Engineer: What surface does the binder cover on this target, a lipocalin family protein from Flavobacteriaceae?

Analyst: A stretch of strands and neighboring loops, with exposed aromatic side chains and several acidic ones. Every structure and binding effect discussed here is predicted by computation, not measured in a laboratory.

Engineer: The target sequence is MYLCLMVAVMPFLSCSSDDDDNGDDPITAEWKLTAEKEVVNGEEVDLNISNCRKNSSLQFYGDGMAVVANYSDPEPDDTVTCKFDGSYEGTWENRGNNTYAIKDENGEERTGEFTFEDNKMTVRYSGDDGVIISIYTMVEDY

The starting design, a 79-residue minibinder, is SMTAAEIIEANPEIFASVTQYFVKKGKAEWAAAGGKGEPSPGEMAAIEAEARRKATKILEYMYELRLRRAEERGLPFRQ

In silico complex, binder last:
């Protein structure tokens, strides 16, 4: 009787391997945008970003879920303090060599170089207009 | 845990911002469905009610994600 239960449980334990748990990855946190820079002629130049945009966040979870929430300055006739531009869910993957990919709900993928130091996450995206560096600070108090 | 009303009361600026987002989307959907000019007072009331319902769901979801994040890190959840 106990032997039958052991046999039934063993396959489930095998299926419960931690394939969907990425909790050890340094990316798994909530991150708030604090600075941006542009690379111009090989040099990093600080960009002005609004206080409203600094409410923007990236969240990465151990099961591979990613959540993006964006804010910007309000339109002139808005009554809100900051404009919410949407919240998007997707997935993330560590591709090694400091490369991470984020796929949106449509399966469209962006990759970037993510580095981590202390409570900061630095993200480098290369695009048609050059390299943008976004600096995020970890949210540590919930 | 927190009720929807408590979450909204704790996050009034976020709720306002998210509600505006859904009001603007609701007006755009109304226009795409054949609406002309401005919505009537009754149409606007319906758009605004739906926007508040959707914004409430978004804030509830954000709260649930914060609880999930706290559990993953072994931290007590605080709002």
């Amino acid at each position: 009787m106990y032997l039958c239960l052991m046999v039934a449980v063993m396959p489930f334990l095998s299926c419960s391997s931690d394939d969907d748990d990425n909790g050890d990855d340094p990316i798994t946190a909530e991150w708030k945008l604090t600075a941006e820079k542009e690379v111009v002629n090989g040099e990093e130049v600080d960009l002005n970003i609004s206080n409203c945009r600094k409410n923007s966040s990236l969240q990465f979870y151990g099961d591979g879920m990613a959540v993006v929430a964006n804010y910007s300055d309000p339109e002139p006739d808005d009554t809100v303090t900051c404009k919410f531009d949407g919240s998007y869910e997707g997935t993330w993957e560590n591709r090694g060599n400091n490369t991470y990919a984020i796929k949106d709900e449509n399966g469209e993928e962006r990759t970037g170089e993510f580095t981590f130091e202390d409570n900061k996450m630095t993200v480098r995206y290369s695009g048609d207009d050059g390299v943008i560096i976004s600096i995020y600070t970890m949210v540590e108090d919930y | 845990s927190m009720t929807a009303a408590e979450i909204i009361e704790a996050n009034p600026e976020i709720f306002a911002s998210v509600t505006q987002y859904f009001v603007k989307k609701g007006k755009a959907e109304w226009a795409a469905a054949g609406g002309k000019g401005e919505p009537s007072p009754g149409e606007m009331a319906a758009i605004e009610a739906e926007a508040r319902r959707k914004a409430t769901k978004i804030l509830e979801y954000m709260y649930e994600l914060r609880l999930r994040r706290a559990e993953e890190r072994g931290l007590p959840f605080r709002q």

How do they meet?

Analyst: The binder's helix 2 lies along the target from D78 to G86. Helix 3 reaches target residues including Y61, D63 and E89, and the loop after it meets the target's terminal Y142. Both chains have a Y61, so I'll specify which. All mutations are in the binder, each compared with the current lead, initially this design.

Engineer: Is predicted binding impaired by E72→Q?

Analyst: No, it's preserved. In this design E72, on helix 3, only grazes the target's Y61 and G62, and glutamine makes no lasting contact. There seems little to lose here, and the current lead stays.

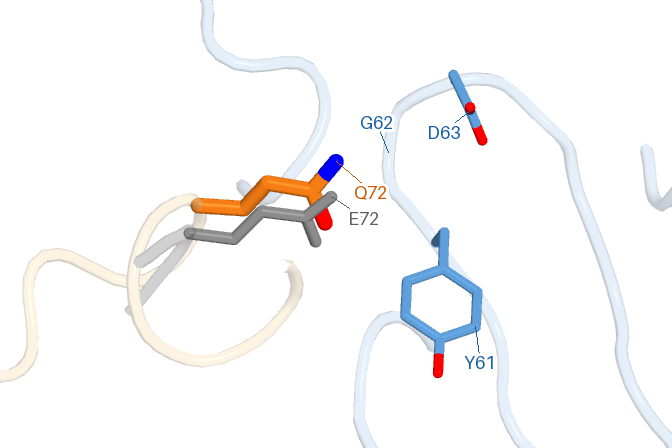
E72→Q near the target's Y61, G62 and D63, with the old side chain in gray, the new one in orange and target residues in blue. These views use one predicted model apiece and draw its polar contacts as dashes; the description keeps to bonds found in a majority of the models.

Engineer: In which direction does Q20→R push predicted binding?

Analyst: Sharply downward. Q20, on helix 2, hydrogen-bonds to the target's D78 and rests against D78 and V80. Arginine still touches both and forms a salt bridge with D78, but the pose shifts and the binder's M62 leaves the target's F84. The longer side chain may not fit without moving the binder.

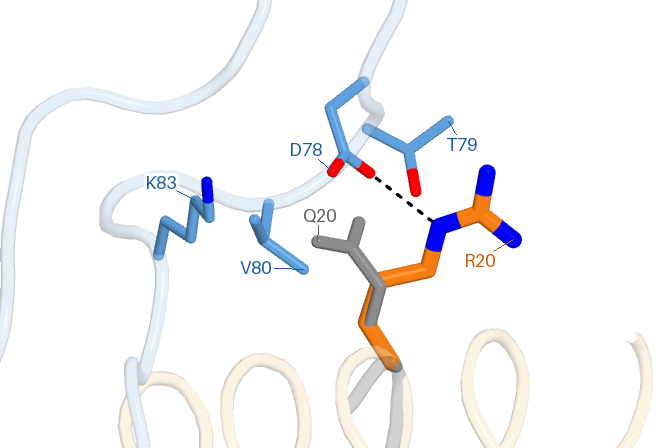
Q20→R with the target's D78, T79, V80 and K83.

Engineer: Does A16→Y reduce the binder's computed affinity?

Analyst: Yes, it reduces it. A16, on helix 2, just brushes the target's V80. Tyrosine lies against V80 and T79 and hydrogen-bonds to T79, but the binder's Q20 loses its hold on the target's D78. The new contacts apparently cost a more useful one.

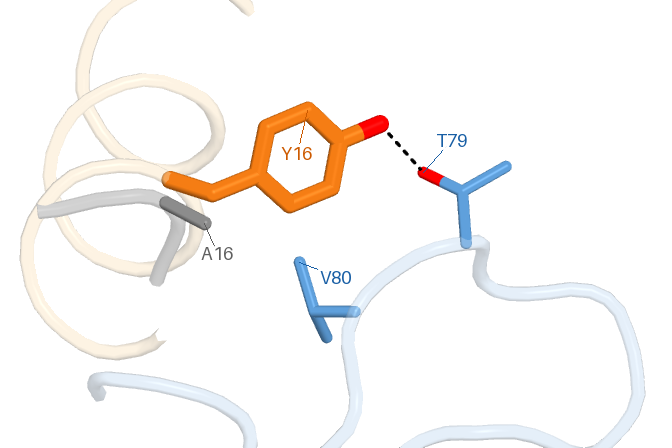
A16→Y with the target's T79 and V80.

Engineer: How would binding shift if the binder took on Q20→N?

Analyst: It's predicted to weaken. Asparagine, a carbon shorter, keeps the target's V80 but no longer reaches D78. Elsewhere the binder's M62 leaves the target's F84, while its R69 gains a hydrogen bond to the backbone of the target's A29. Taken with arginine, this suggests that glutamine offers the length and polar tip this spot needs.

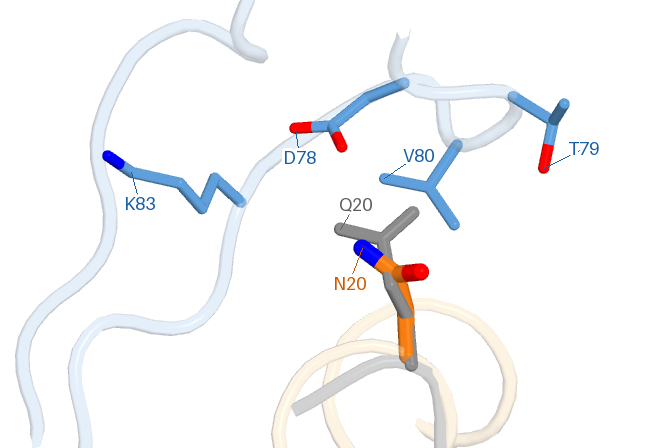
Q20→N with the target's D78, T79, V80 and K83.

Engineer: Is modelled binding impaired by A16→L?

Analyst: No, it holds about level. Like alanine, leucine hardly meets the target's V80, and unlike tyrosine it leaves the binder's Q20 undisturbed. The position seems to tolerate moderate bulk without profiting, so alanine stays.

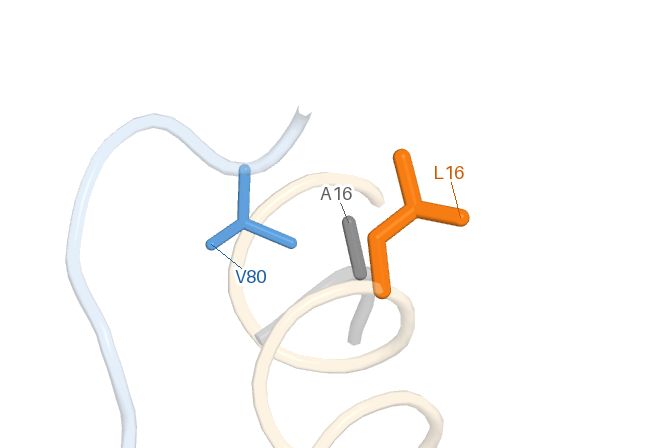
A16→L with the target's V80.

Engineer: Which way does E13→T push predicted binding?

Analyst: Nowhere; it stays put. Glutamate and threonine alike only skim the target's T81 from helix 2, so the charge here probably matters little. The current lead is unchanged.

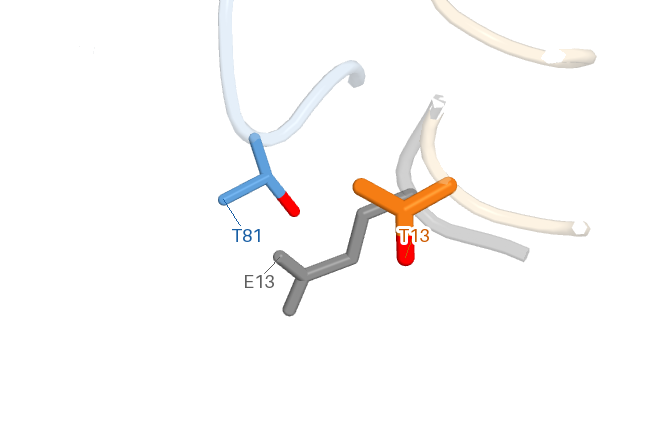
E13→T with the target's T81.

Engineer: Does R68→K reduce the expected affinity?

Analyst: No, it raises it. R68, on helix 3, lies against the target's Y61 and forms a salt bridge with D63. Lysine does both and also touches the target's M65, perhaps because its slimmer tip fits more easily. The binder's R69 gains a hydrogen bond to the backbone of the target's A29. The binder's M62 leaves the target's F84 again, so that loss alone is unlikely to explain the Q20 results. This mutant becomes the current lead.

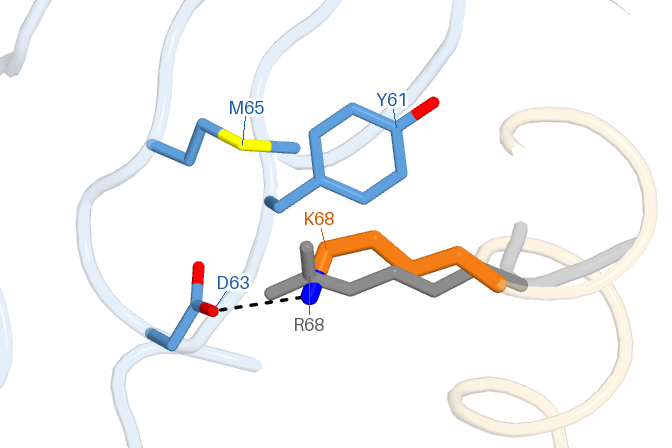
R68→K with the target's Y61, D63 and M65.

Engineer: How would binding shift with the binder's own Y61→R?

Analyst: It would be expected to strengthen. This helix 3 tyrosine hydrogen-bonds to the target's E89, and arginine makes that a salt bridge. A positive charge plausibly suits the carboxylate better than a neutral hydroxyl does. The current lead now carries Y61→R/R68→K.

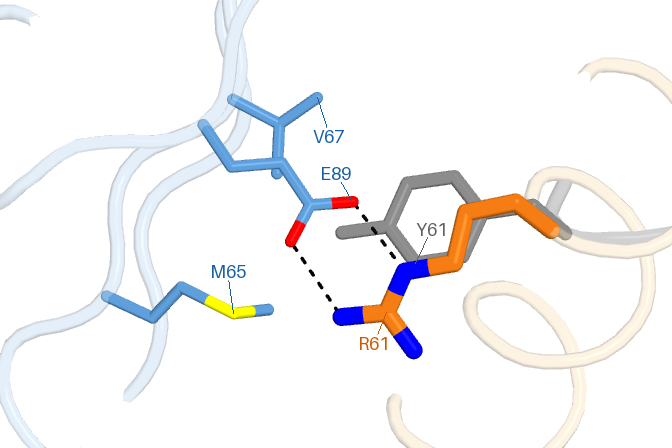
The binder's Y61→R with the target's M65, V67 and E89.

Engineer: Is predicted binding impaired by L65→V?

Analyst: Yes, severely. L65, on helix 3, nestles against the target's Y61 and V67, and its backbone hydrogen-bonds to that tyrosine. Valine keeps only the nonpolar contact with Y61. Other binder residues let go too: K68 of the target's M65, R69 of the F60 backbone, and E72 of the target's Y61. Leucine's extra reach seems to seat this whole stretch of helix.

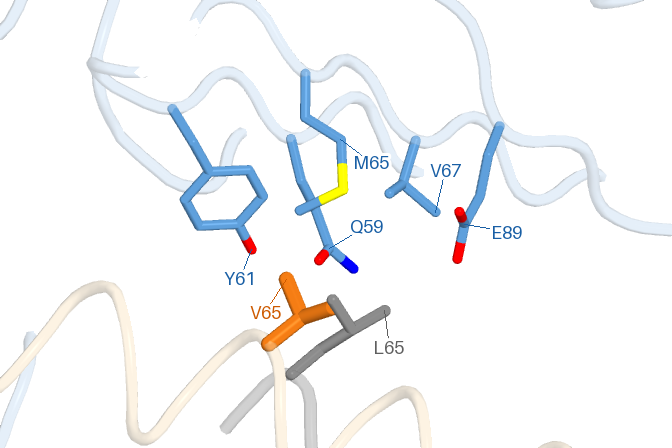
L65→V with the target's Q59, Y61, M65, V67 and E89.

Engineer: In which direction does S17→G move computed binding?

Analyst: Downward. S17, on helix 2, hydrogen-bonds to the backbone of the target's C82. Glycine has no side chain to do that and comes only faintly into contact with the target's V80 and F84. The missing bond is the likely cause, though glycine also tends to loosen helices.

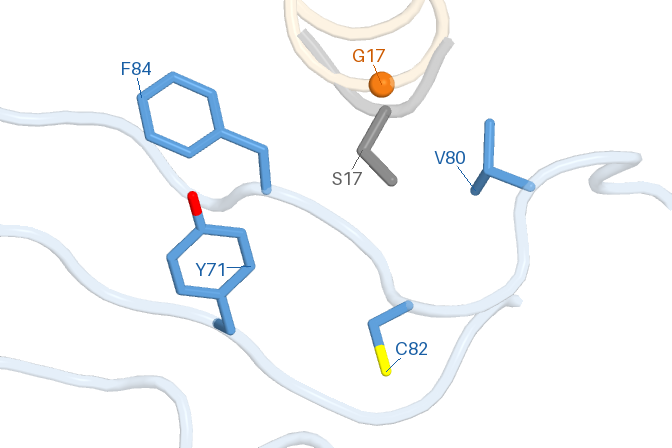
S17→G with the target's Y71, V80, C82 and F84.

Engineer: Does E72→D reduce the modelled affinity?

Analyst: Yes, it lowers it. E72 is more engaged in the current lead than at the start: it leans on the target's Y61 and hydrogen-bonds to the G62 backbone, despite the like charge of D63 nearby. Aspartate appears too short and only grazes Y61 and G62. The binder's R69 also loses its contact with the target's A29 and its hydrogen bonds to the A29 and F60 backbones.

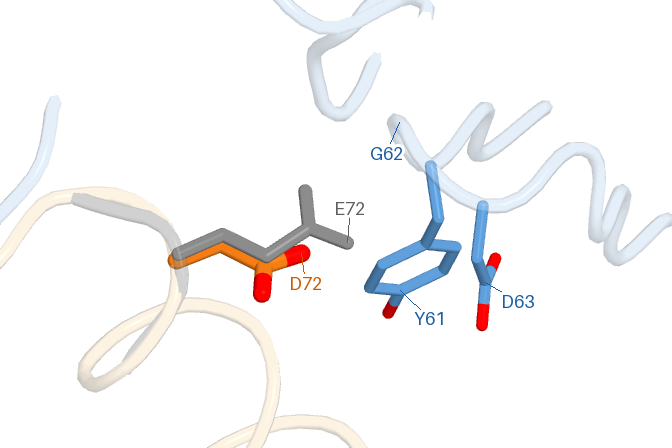
E72→D with the target's Y61, G62 and D63.

Engineer: How would binding shift if the binder took on R73→N?

Analyst: In the model, it would hardly shift. R73, on helix 3, rests on the target's D141, while asparagine just brushes Y142. The D141 contact seems to contribute little, and arginine stays.

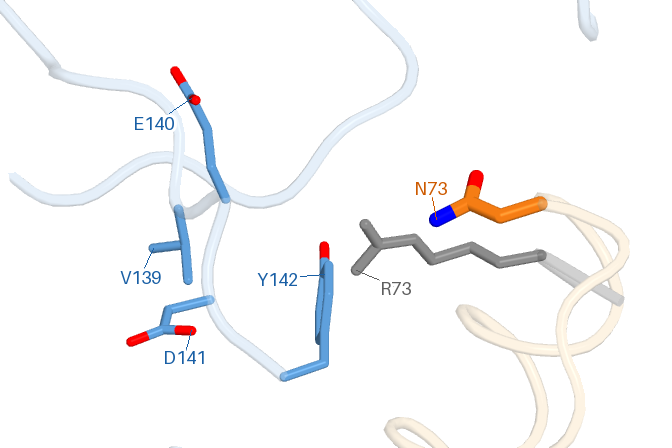
R73→N with the target's V139, E140, D141 and Y142.

Engineer: Is predicted binding impaired by E72→L?

Analyst: Yes, heavily. Leucine's side chain can't hydrogen-bond to the target's G62, and it finds no stable contact at all. The binder's R69 loses its bonds to the target's A29 and F60 backbones, although the binder's R66 gains contact with the target's Y142. A nonpolar group seems poorly suited to this polar loop.

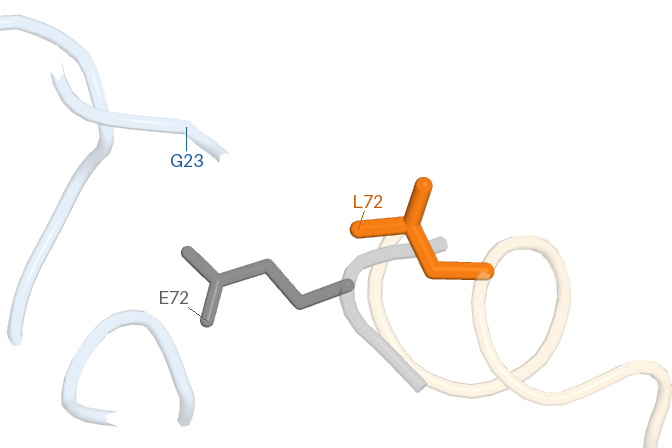
E72→L with the target's G23, showing the old binder laid onto the new pose.

Engineer: Where does E72→R push expected binding?

Analyst: Downward. Arginine abandons the target's Y61 and G62 for a salt bridge with D21 and contact with G23, and the pose shifts. The binder's I14, R66 and R69 find new partners in the target's Y71, E30 and T28 backbone, respectively. But its K68 comes off the target's Y61 and M65, and its R69 loses the bond to A29. The original seating may be worth more than those gains. Glutamate stays, though the tolerated glutamine was only tried before this position became engaged.

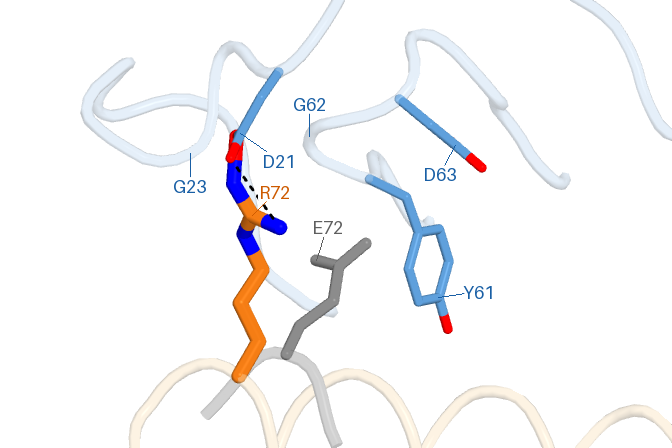
E72→R with the target's D21, G23, Y61, G62 and D63.

Engineer: Does R69→M reduce the predicted affinity?

Analyst: No, it raises it. R69, on helix 3, hydrogen-bonds to the target's A29 and F60 backbones and touches its A29 and Y61. Methionine gives up those bonds but settles among the target's A29, E30, Y61 and Y142. The binder's A70 now meets the target's Y142, and its R73 meets A29 and M138. A flexible nonpolar chain probably fills this spot better, and the arginine's bonds seem dispensable when packing replaces them. The current lead takes on R69→M.

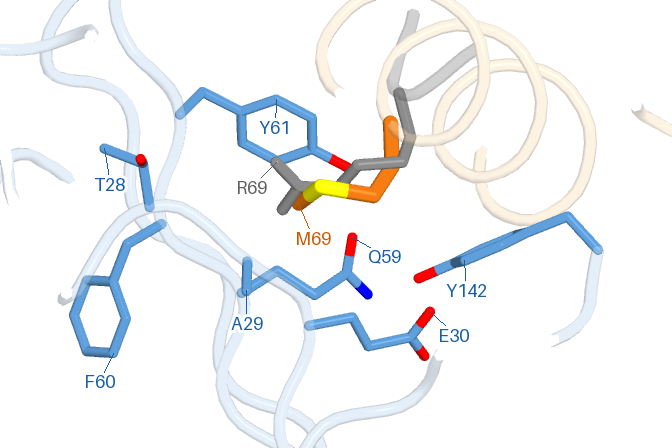
R69→M with the target's T28, A29, E30, Q59, F60, Y61 and Y142.

Engineer: How would binding shift with E13→Q?

Analyst: It's predicted to stay about the same. Glutamine removes the charge at a similar size and remains just as marginal to the target's T81. It isn't carried forward.

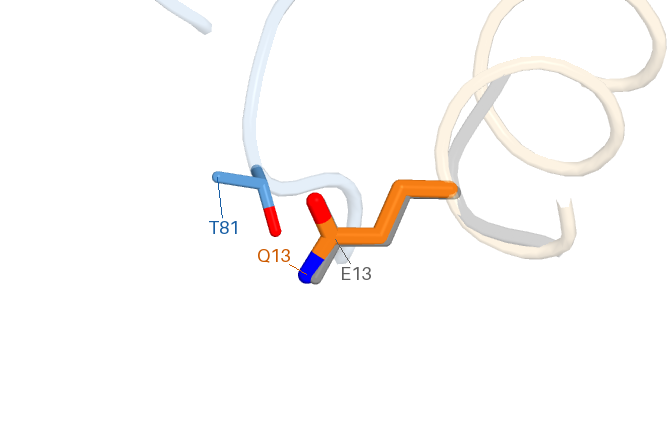
E13→Q with the target's T81.

Engineer: Is computed binding impaired by E13→K?

Analyst: No, it's preserved. Lysine reverses the charge, yet it too only skims the target's T81. Along with threonine and glutamine, this suggests position 13 is too peripheral to matter much. Glutamate stays.

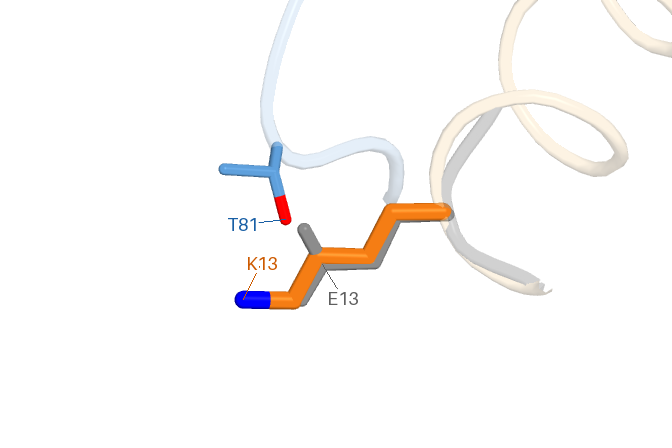
E13→K with the target's T81.

Engineer: Which design comes out best overall?

Analyst: The one carrying Y61→R/R68→K/R69→M. It's predicted to bind far better than the starting design, with a confidently modelled interface.

Its sequence is SMTAAEIIEANPEIFASVTQYFVKKGKAEWAAAGGKGEPSPGEMAAIEAEARRKATKILERMYELRLKMAEERGLPFRQ

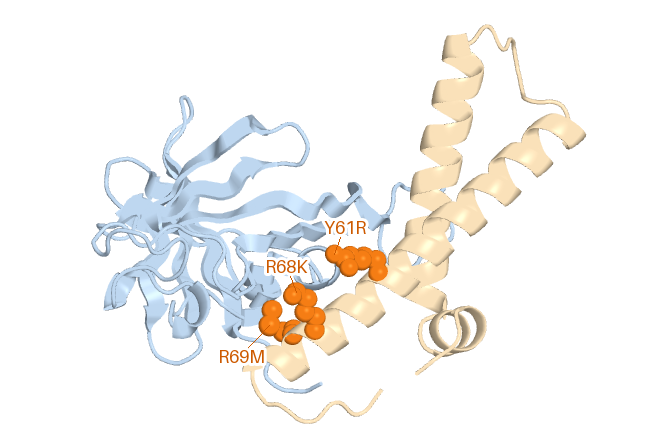
The whole final complex, with the target in pale blue, the binder in pale orange and the side chains that differ from the start as orange spheres.

Engineer: So what does this target want from a binder?

Analyst: On the binder's helix 3, the predictions favor a nonpolar center with charged neighbors. Leucine at 65 covers the target's Y61 and V67, and methionine at 69 sits among its A29, Y61 and Y142. Arginine at 61 pairs with the target's E89, lysine at 68 pairs with D63, and glutamate at 72 reaches the G62 backbone.

On helix 2, they favor serine at 17 for the target's C82 backbone and glutamine at 20 for its D78 and V80. The binder's V18 and Y21 on the target's F84, K24 on D78, and F77 and R78 on Y142 persist in the final model, but their importance is untested. Binder positions 13 and 73 tolerate the substitutions tried.

The predictions argue against shortening the side chains at 17, 20, 65 or 72, against tyrosine at 16, and against leucine at 72. They also disfavor arginine at 20 or 72, where a new salt bridge comes with a shifted pose. On this acidic surface, adding a positive charge appears to help only where the binder can stay seated.